Shaping a Minibinder Against RimM

Our target is RimM, a bacterial protein that helps the small ribosomal subunit mature. The site is a patch of beta strands and their neighbouring loops, together with the chain's C-terminal tail, where hydrophobic side chains lie among a good many glutamates.

Here is the target sequence: MTSIDSNNLVEIGFLKKPFGLKGHLRFHQHSPELGTIFKVSKIYVESKEFNIEEVRDDLNSPIIKLSGLNTKEAASSLSNKQVHIAKNDLPDAPLGKYYQSDLINSDVINNGNIIGSIKEIIETGENNVYVISLKDGGEILVPNVPEFILKVDIANNIIEIIMPEVI

And here is the starting design, a helical minibinder of 89 residues: MKEEKEKPKKALLKIAKGFGKSPKYFSLLLGVPLEEAEEIKKNFPEFMKIAEKYAEELGKMKFKSEKELLKEAILMVKKAVKEWEELNQ

Predicted starting complex, target first:
Amino acid sequence: MTSIDSNNLVEIGFLKKPFGLKGHLRFHQHSPELGTIFKVSKIYVESKEFNIEEVRDDLNSPIIKLSGLNTKEAASSLSNKQVHIAKNDLPDAPLGKYYQSDLINSDVINNGNIIGSIKEIIETGENNVYVISLKDGGEILVPNVPEFILKVDIANNIIEIIMPEVI
Amino acid sequence: MKEEKEKPKKALLKIAKGFGKSPKYFSLLLGVPLEEAEEIKKNFPEFMKIAEKYAEELGKMKFKSEKELLKEAILMVKKAVKEWEELNQ
Repeated sequence: MTSIDSNNLVEIGFLKKPFGLKGHLRFHQHSPELGTIFKVSKIYVESKEFNIEEVRDDLNSPIIKLSGLNTKEAASSLSNKQVHIAKNDLPDAPLGKYYQSDLINSDVINNGNIIGSIKEIIETGENNVYVISLKDGGEILVPNVPEFILKVDIANNIIEIIMPEVI
Repeated sequence: MKEEKEKPKKALLKIAKGFGKSPKYFSLLLGVPLEEAEEIKKNFPEFMKIAEKYAEELGKMKFKSEKELLKEAILMVKKAVKEWEELNQ
């Protein structure tokens, strides 16, 4: 029997508020350009597996229906929960695109020197925030903005940054 | 000792203290206008009093992961900035 653990799950978004009375929920996509939620048939919420009955594109956000959630009350119980998929179920990213999970453990370069690696990525509804574990110990937070992210090289697992002046 | 409560407090206060040293970096980290971040730097002791209040609140919370702790710390510093704005408008 295969068990699902956190090392084999990739966060792709989170469930928003209920839509209607029959168990539908709006869905926030972390990377809408990848369209992952439209390409998979099952997801995990708090490590529990749910099959997708329906996902609709909508101007505001996708609307998703999970099997077994048939009332507004059931949908509400999952509001604001993170949505994951199994790493093996990830669709191939479109050419020139990448998953945030592809950045975990990438080397971080500053002025030609490896200074650490990506430990974690925090989605706050604004810019993503990279948590970088430094070689000499400690951590820094770097927002994903052009002022600090110079280059993302997925093929070589490298991210080049401008080092924040204050840690 | 109450050391399990100190880690969330330290995380929040480290972020908040950044306004005193690098307002541009922390304005981008938190999505706060640069001019507001510069004003916070000029009035740093008063801002830190507000941040300490939110640090105490964060220390009362439980987190399932370091990721969730950092996310909440960031959000509470944003609340401290908003309270600062309201008191100085």

Every structure and outcome we will discuss is a model's prediction, and none comes from an experiment. Residues numbered above 100 always belong to the target, and lower numbers belong to the binder unless I say otherwise.

At the start, the binder's first helix rests Ile15 on the target's Leu141. Its second helix brings in Tyr25, Phe26, Leu28 and Leu29, with Tyr25 hydrogen bonding to the Leu141 backbone. Its fifth helix covers Ile122 and forms salt bridges with Lys119, Glu120 and Glu126. Each candidate is made from, and compared with, the best design so far, which I call the current lead.

For Glu66 to Ile with Glu68 to Val, predicted binding to the target is steady. In the fifth helix, Glu66 pairs with Lys119 but also sits near the like-charged Glu139. Isoleucine only grazes them, so perhaps an attraction and a repulsion are lost together. Position 68 has no lasting contact either way. We keep the starting design.

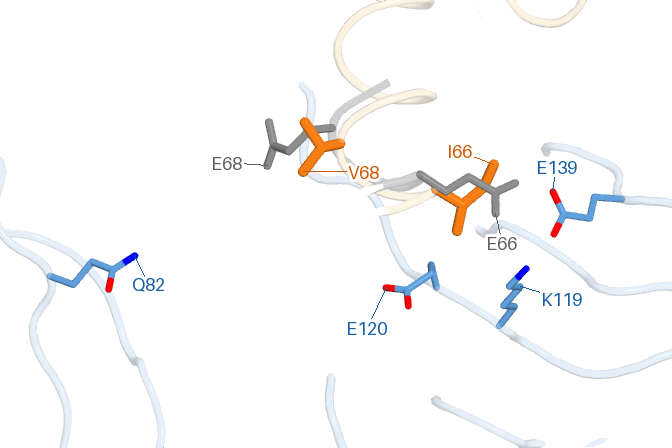
Glu66 to Ile and Glu68 to Val, with old side chains in gray, new ones in orange, and the target's Lys119, Glu120 and Glu139 in blue. Each close-up shows one of several predicted models, with close polar atoms joined by dashes; the text goes by what most predictions agree on, which may be fewer bonds.

Under Lys14 to Met with Lys67 to Asn, predicted affinity goes down. Lys67 lies against Glu120 and forms a salt bridge with it, while Lys14 hardly reaches the target. Losing that bridge is a plausible cost, but this candidate cannot be placed reliably on the target, so its new contacts are unknown.

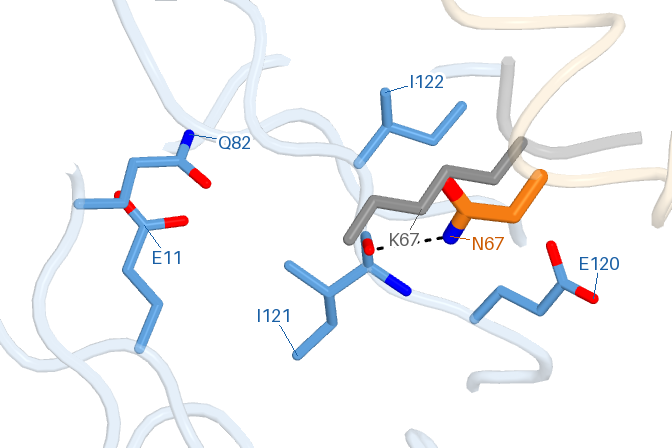
Lys67 to Asn beside the target's Glu120, Ile121 and Ile122.

In the variant with Gly18 to Asn and Lys78 to Arg, the binder's modelled hold is stronger. Where glycine made no lasting contact, Asn18 reaches from the first helix to Val166 and hydrogen bonds to the backbone of Ile167. In the fifth helix, Arg78 trades lysine's salt bridge with Glu126 for packing against it, and hydrogen bonds to both the side chain and backbone of Thr124. Ser22 and Leu29 lose some packing, but the new bonds seem to outweigh that. We cannot divide the credit, and both swaps go forward in the current lead.

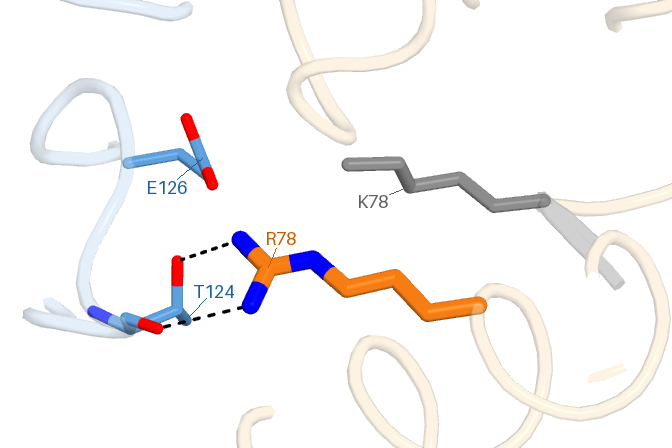
Lys78 to Arg with the target's Thr124 and Glu126.

Applied to this binder, Ser22 to Pro with Leu28 to Arg is predicted to be detrimental to binding. Leu28 rests on Glu147 and Phe148. Arginine forms a salt bridge with Glu147 and also reaches Pro143 and Val145, yet Asn18 lets go of the target's tail and Tyr25 leaves Val166. A proline in the loop between the first two helices may disturb that region.

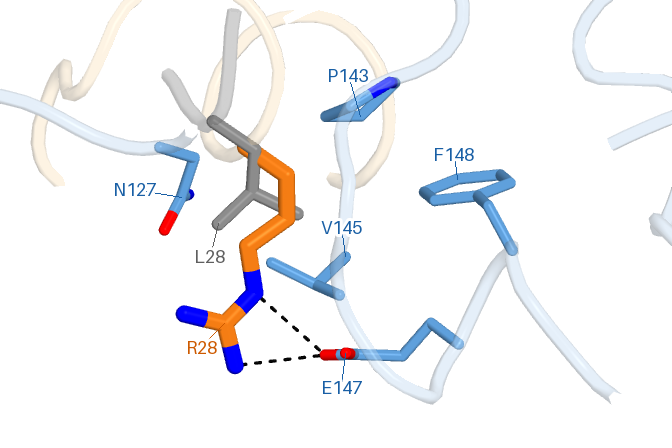
Leu28 to Arg among the target's Pro143, Val145, Glu147 and Phe148.

For Leu28 to Trp with Lys71 to Asn, computed binding is much lower. Tryptophan keeps leucine's contacts and spreads onto Pro143 and Val145. Asn71 still touches Ile122 but lacks lysine's hydrogen bond to the Glu123 backbone. The cost could lie in that bond or in accommodating the bulky ring.

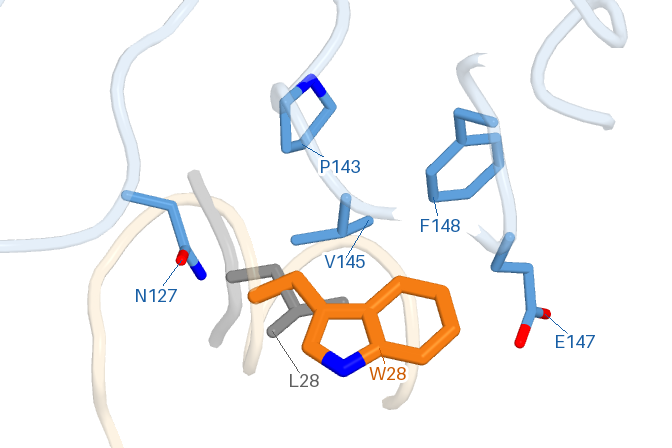
Leu28 to Trp with the target's Pro143, Val145, Glu147 and Phe148.

Under Ile15 to Val with Ser22 to Arg, predicted affinity drops sharply. Valine, one carbon smaller, scarcely reaches Leu141, although Phe19 now meets it. Arg22 engages Glu165 and Ile167 where serine made only a glancing contact, while Asn18 and Tyr25 lose their hold on the tip of the tail. The new contacts may be displacing more useful ones.

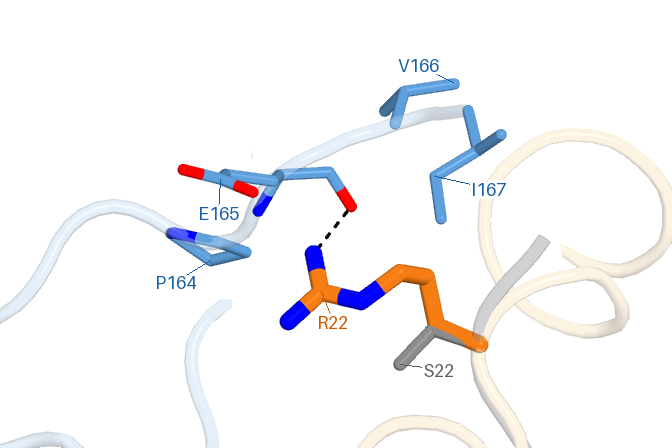
Ser22 to Arg beside the target's Glu165, Val166 and Ile167.

In the variant with Leu28 to Phe and Lys71 to Ala, the predicted hold is far weaker. No dependable pose emerges, so we have no new contacts to read, though alanine cannot supply lysine's side-chain bond to Glu123. Again an aromatic at 28 comes with a shortened residue 71, and their effects remain entangled.

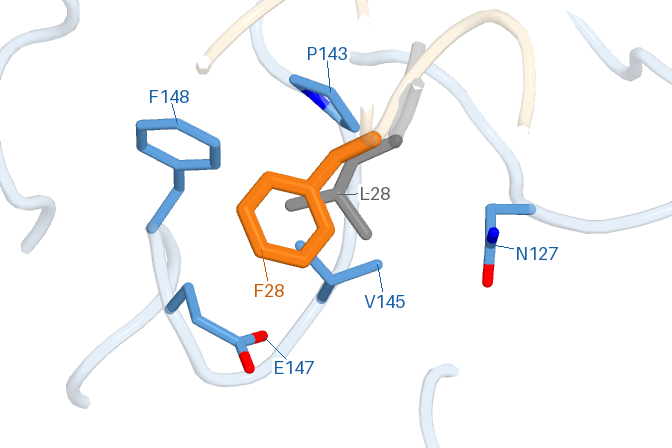
Leu28 to Phe near the target's Asn127, Glu147 and Phe148.

Applied to the current lead, Lys67 to Glu with Leu70 to Arg is predicted to be highly detrimental. Lys67 pairs with the target's Glu11, Glu120 and Glu123, and reversing its charge puts one acid against another. Leu70 covers Ile122 and Val131. Arginine keeps those contacts and bridges to Glu120 and Glu139, but brings a charge onto that hydrophobic patch and close to Lys119. Either mismatch could matter.

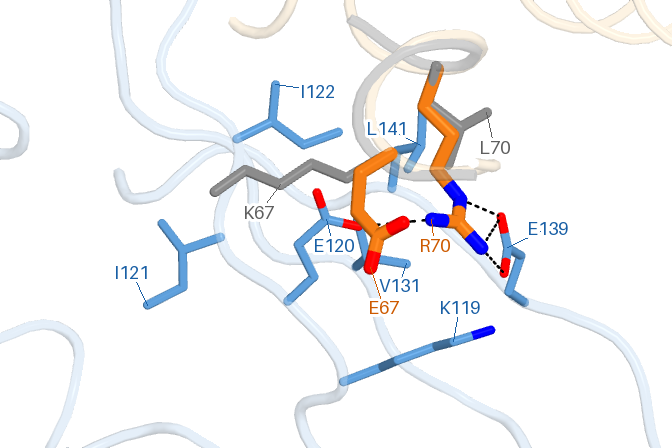
Lys67 to Glu and Leu70 to Arg facing the target's Lys119, Glu120, Ile122, Val131 and Glu139.

For Leu28 to Gln with Arg78 to Glu, modelled binding is much lower. Glutamine stays on Phe148 and hydrogen bonds to Glu147. Glu78, however, gives up all of arginine's contacts with Thr124 and Glu126. That looks the likelier cause, since glutamate cannot donate those hydrogen bonds and would be repelled by Glu126.

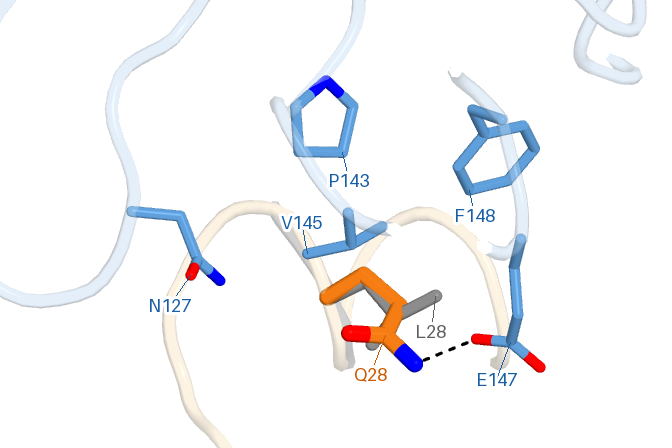
Leu28 to Gln with the target's Pro143, Val145, Glu147 and Phe148.

Under Lys21 to Ser with Leu30 to Thr, expected affinity goes down. Before and after, position 21 only brushes the target's tail and position 30 only brushes Glu126. Elsewhere, Ile74 comes off Ile122 while Leu28 and Leu29 gain some packing. These contacts offer no clear explanation.

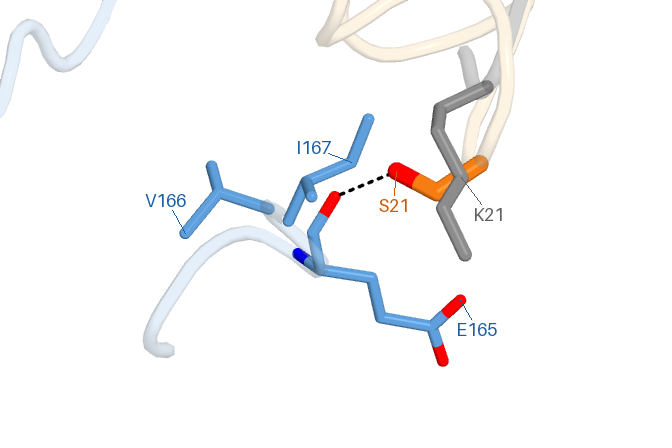
Lys21 to Ser near the target's Glu165, Val166 and Ile167.

In the variant with Leu28 to Met and Glu66 to Lys, the computed hold is essentially unchanged. Methionine, flexible and hydrophobic, preserves leucine's contacts and adds Val145. Position 66 switches its salt bridge from Lys119 to Glu139, while Lys67 loses its bridge to Glu120. The gains and losses may cancel, and the current lead stays.

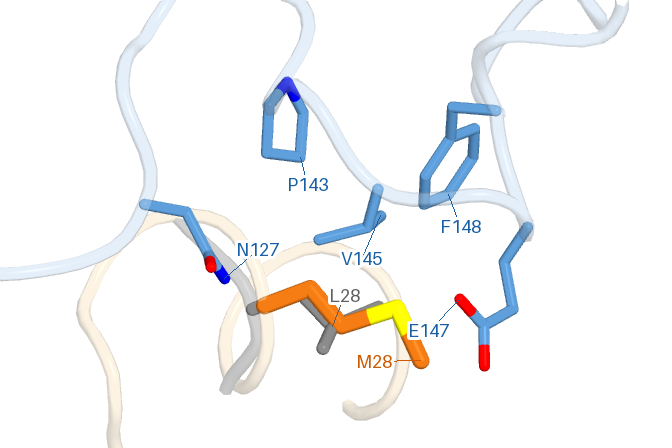
Leu28 to Met with the target's Val145, Glu147 and Phe148.

Applied to this binder, Lys17 to Trp with Asn18 to Phe is predicted to harm binding greatly. Lys17 only grazes Ile167, and tryptophan finds no stable partner. Phe18 still lies on Val166, but its ring cannot make asparagine's hydrogen bond to the Ile167 backbone, and Tyr25 slips off Val166. This suggests that packing alone is not enough at position 18.

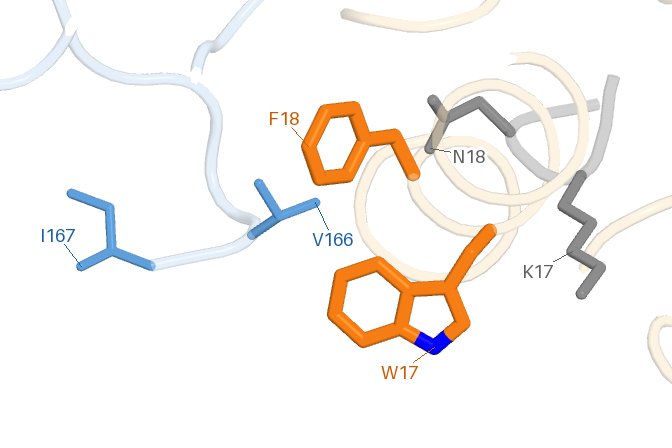
Lys17 to Trp and Asn18 to Phe beside the target's Val166 and Ile167.

For Gly20 to Lys with Phe26 to Ser, predicted binding is higher. Neither position holds the target steadily in the current lead or in this candidate. The gains appear elsewhere, with Lys21 settling on Val166 and Ile74 on Val129. The effect is presumably indirect, perhaps because lysine suits the first helix better than glycine does, but the contacts cannot settle that. Both swaps are carried forward, and this becomes the current lead.

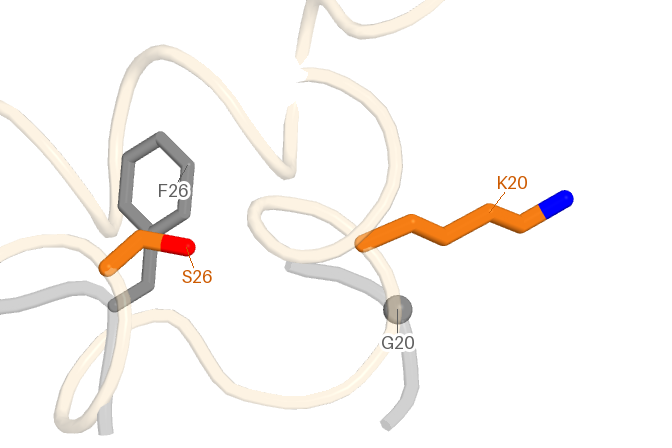
Gly20 to Lys and Phe26 to Ser, with no target residue near enough to be drawn.

Under Lys21 to Ser with Arg78 to Glu, computed affinity falls steeply. In the current lead, Lys21 lies along Glu165, Val166 and Ile167 and bonds to the Val166 backbone, while Arg78 holds Thr124. The candidate's placement is uncertain, but it probably loses both anchors.

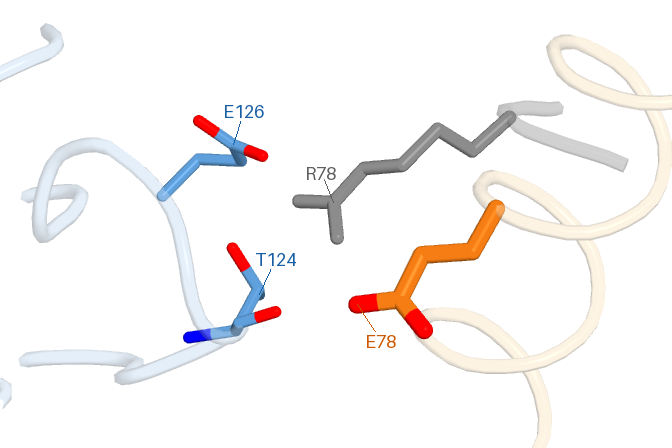
Arg78 to Glu, laid onto the earlier design's pose, with the target's Thr124 and Glu126.

In the variant with Leu29 to Phe and Ile74 to Leu, the modelled hold is much weaker. Phe29 adds Leu141 to leucine's contacts with Val129 and Pro143. Meanwhile position 74 keeps Thr124 but loses Ile122 and Val129, Tyr25 stops packing against Leu141, and Lys67 loses a hydrogen bond to the Ile121 backbone. The larger ring may be pushing its neighbours out of place.

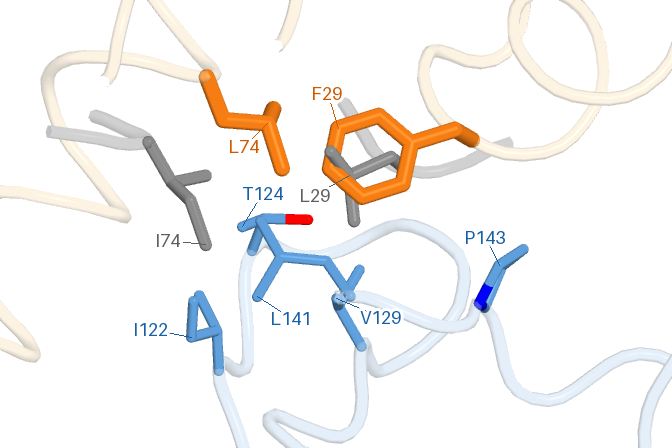
Leu29 to Phe and Ile74 to Leu with the target's Ile122, Thr124, Val129, Leu141 and Pro143.

Applied to the current lead, Lys21 to Tyr with Tyr25 to His is predicted to be detrimental. Tyr21 touches only Ile167 and lacks lysine's bond to Val166. His25 preserves the hydrogen bond to the Leu141 backbone, but its smaller ring no longer packs against Leu141 or Pro143. Both losses could contribute, despite some new contacts nearby.

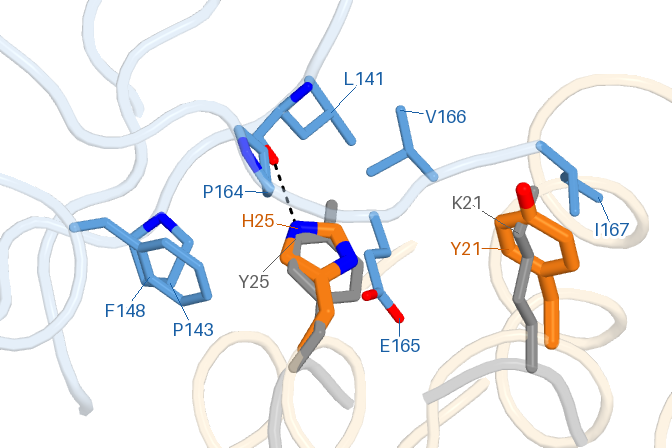
Lys21 to Tyr and Tyr25 to His with the target's Leu141, Pro143, Phe148, Val166 and Ile167.

For Lys17 to Glu with Ile74 to Leu, predicted binding is about the same. Position 17 remains at the fringe of Ile167. This time Leu74 keeps isoleucine's contacts with Ile122, Thr124 and Val129, although Lys67 again loses its bond to Ile121. Leucine therefore seems tolerable here, which points to Phe29, or the combination, as the earlier problem. The current lead stays.

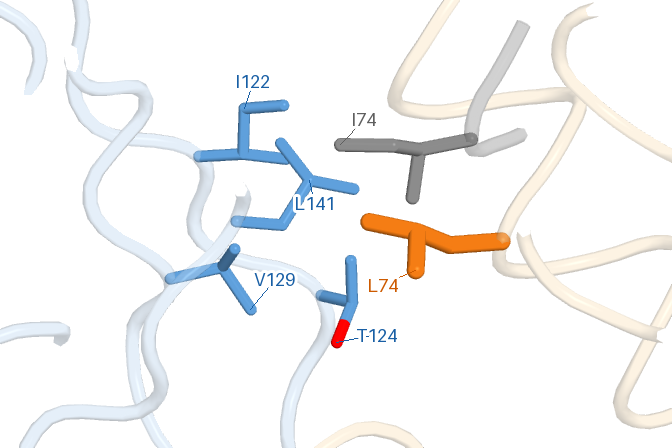
Ile74 to Leu with the target's Ile122, Thr124, Val129 and Leu141.

So the best design overall carries Gly18 to Asn, Gly20 to Lys, Phe26 to Ser and Lys78 to Arg. It is predicted to bind far better than the start, and its interface is modelled with confidence.

Here is its sequence: MKEEKEKPKKALLKIAKNFKKSPKYSSLLLGVPLEEAEEIKKNFPEFMKIAEKYAEELGKMKFKSEKELLKEAILMVRKAVKEWEELNQ

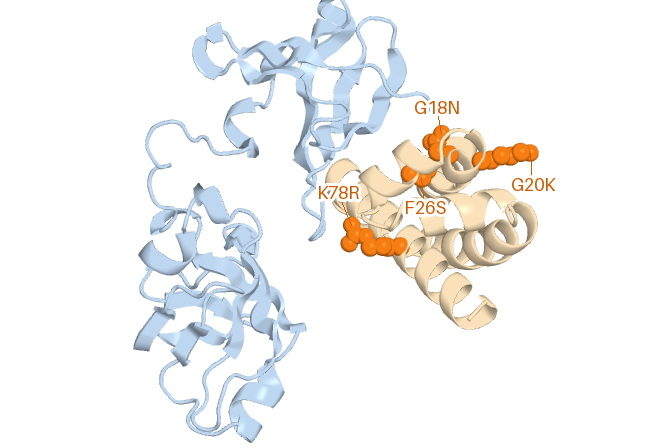
The whole final complex, with the target in pale blue, the binder in pale orange, and side chains that differ from the start as orange spheres.

What, then, does this target want? The predictions favor a hydrophobic centre of medium-sized aliphatic side chains: Ile15 on Leu141, Leu28 on Phe148, Leu29 on Val129 and Pro143, and Leu70 and Ile74 over Ile122. Among them, Tyr25 supplies both a broad ring and a hydrogen bond to the target's backbone. Methionine at 28 and leucine at 74 appear acceptable, and position 66 seems permissive.

Around that centre, they favor hydrogen bond donors that reach exposed backbone: Asn18 and Lys21 at the tail, and Lys67, Lys71 and Arg78 along the stretch from Glu120 to Glu126, where positive charge also suits the glutamates. Lys20 and Ser26 are favored as a pair, without steady contacts of their own.

Because the swaps came in pairs, the warnings about individual positions are inferences. Still, the predictions argue against acids at 67 or 78, a charge at 70, aromatic rings at 18, 28 or 29, and shorter side chains at 15, 21, 25 or 71. They also disfavor adding a local contact at the expense of the binder's grip on the target's tail.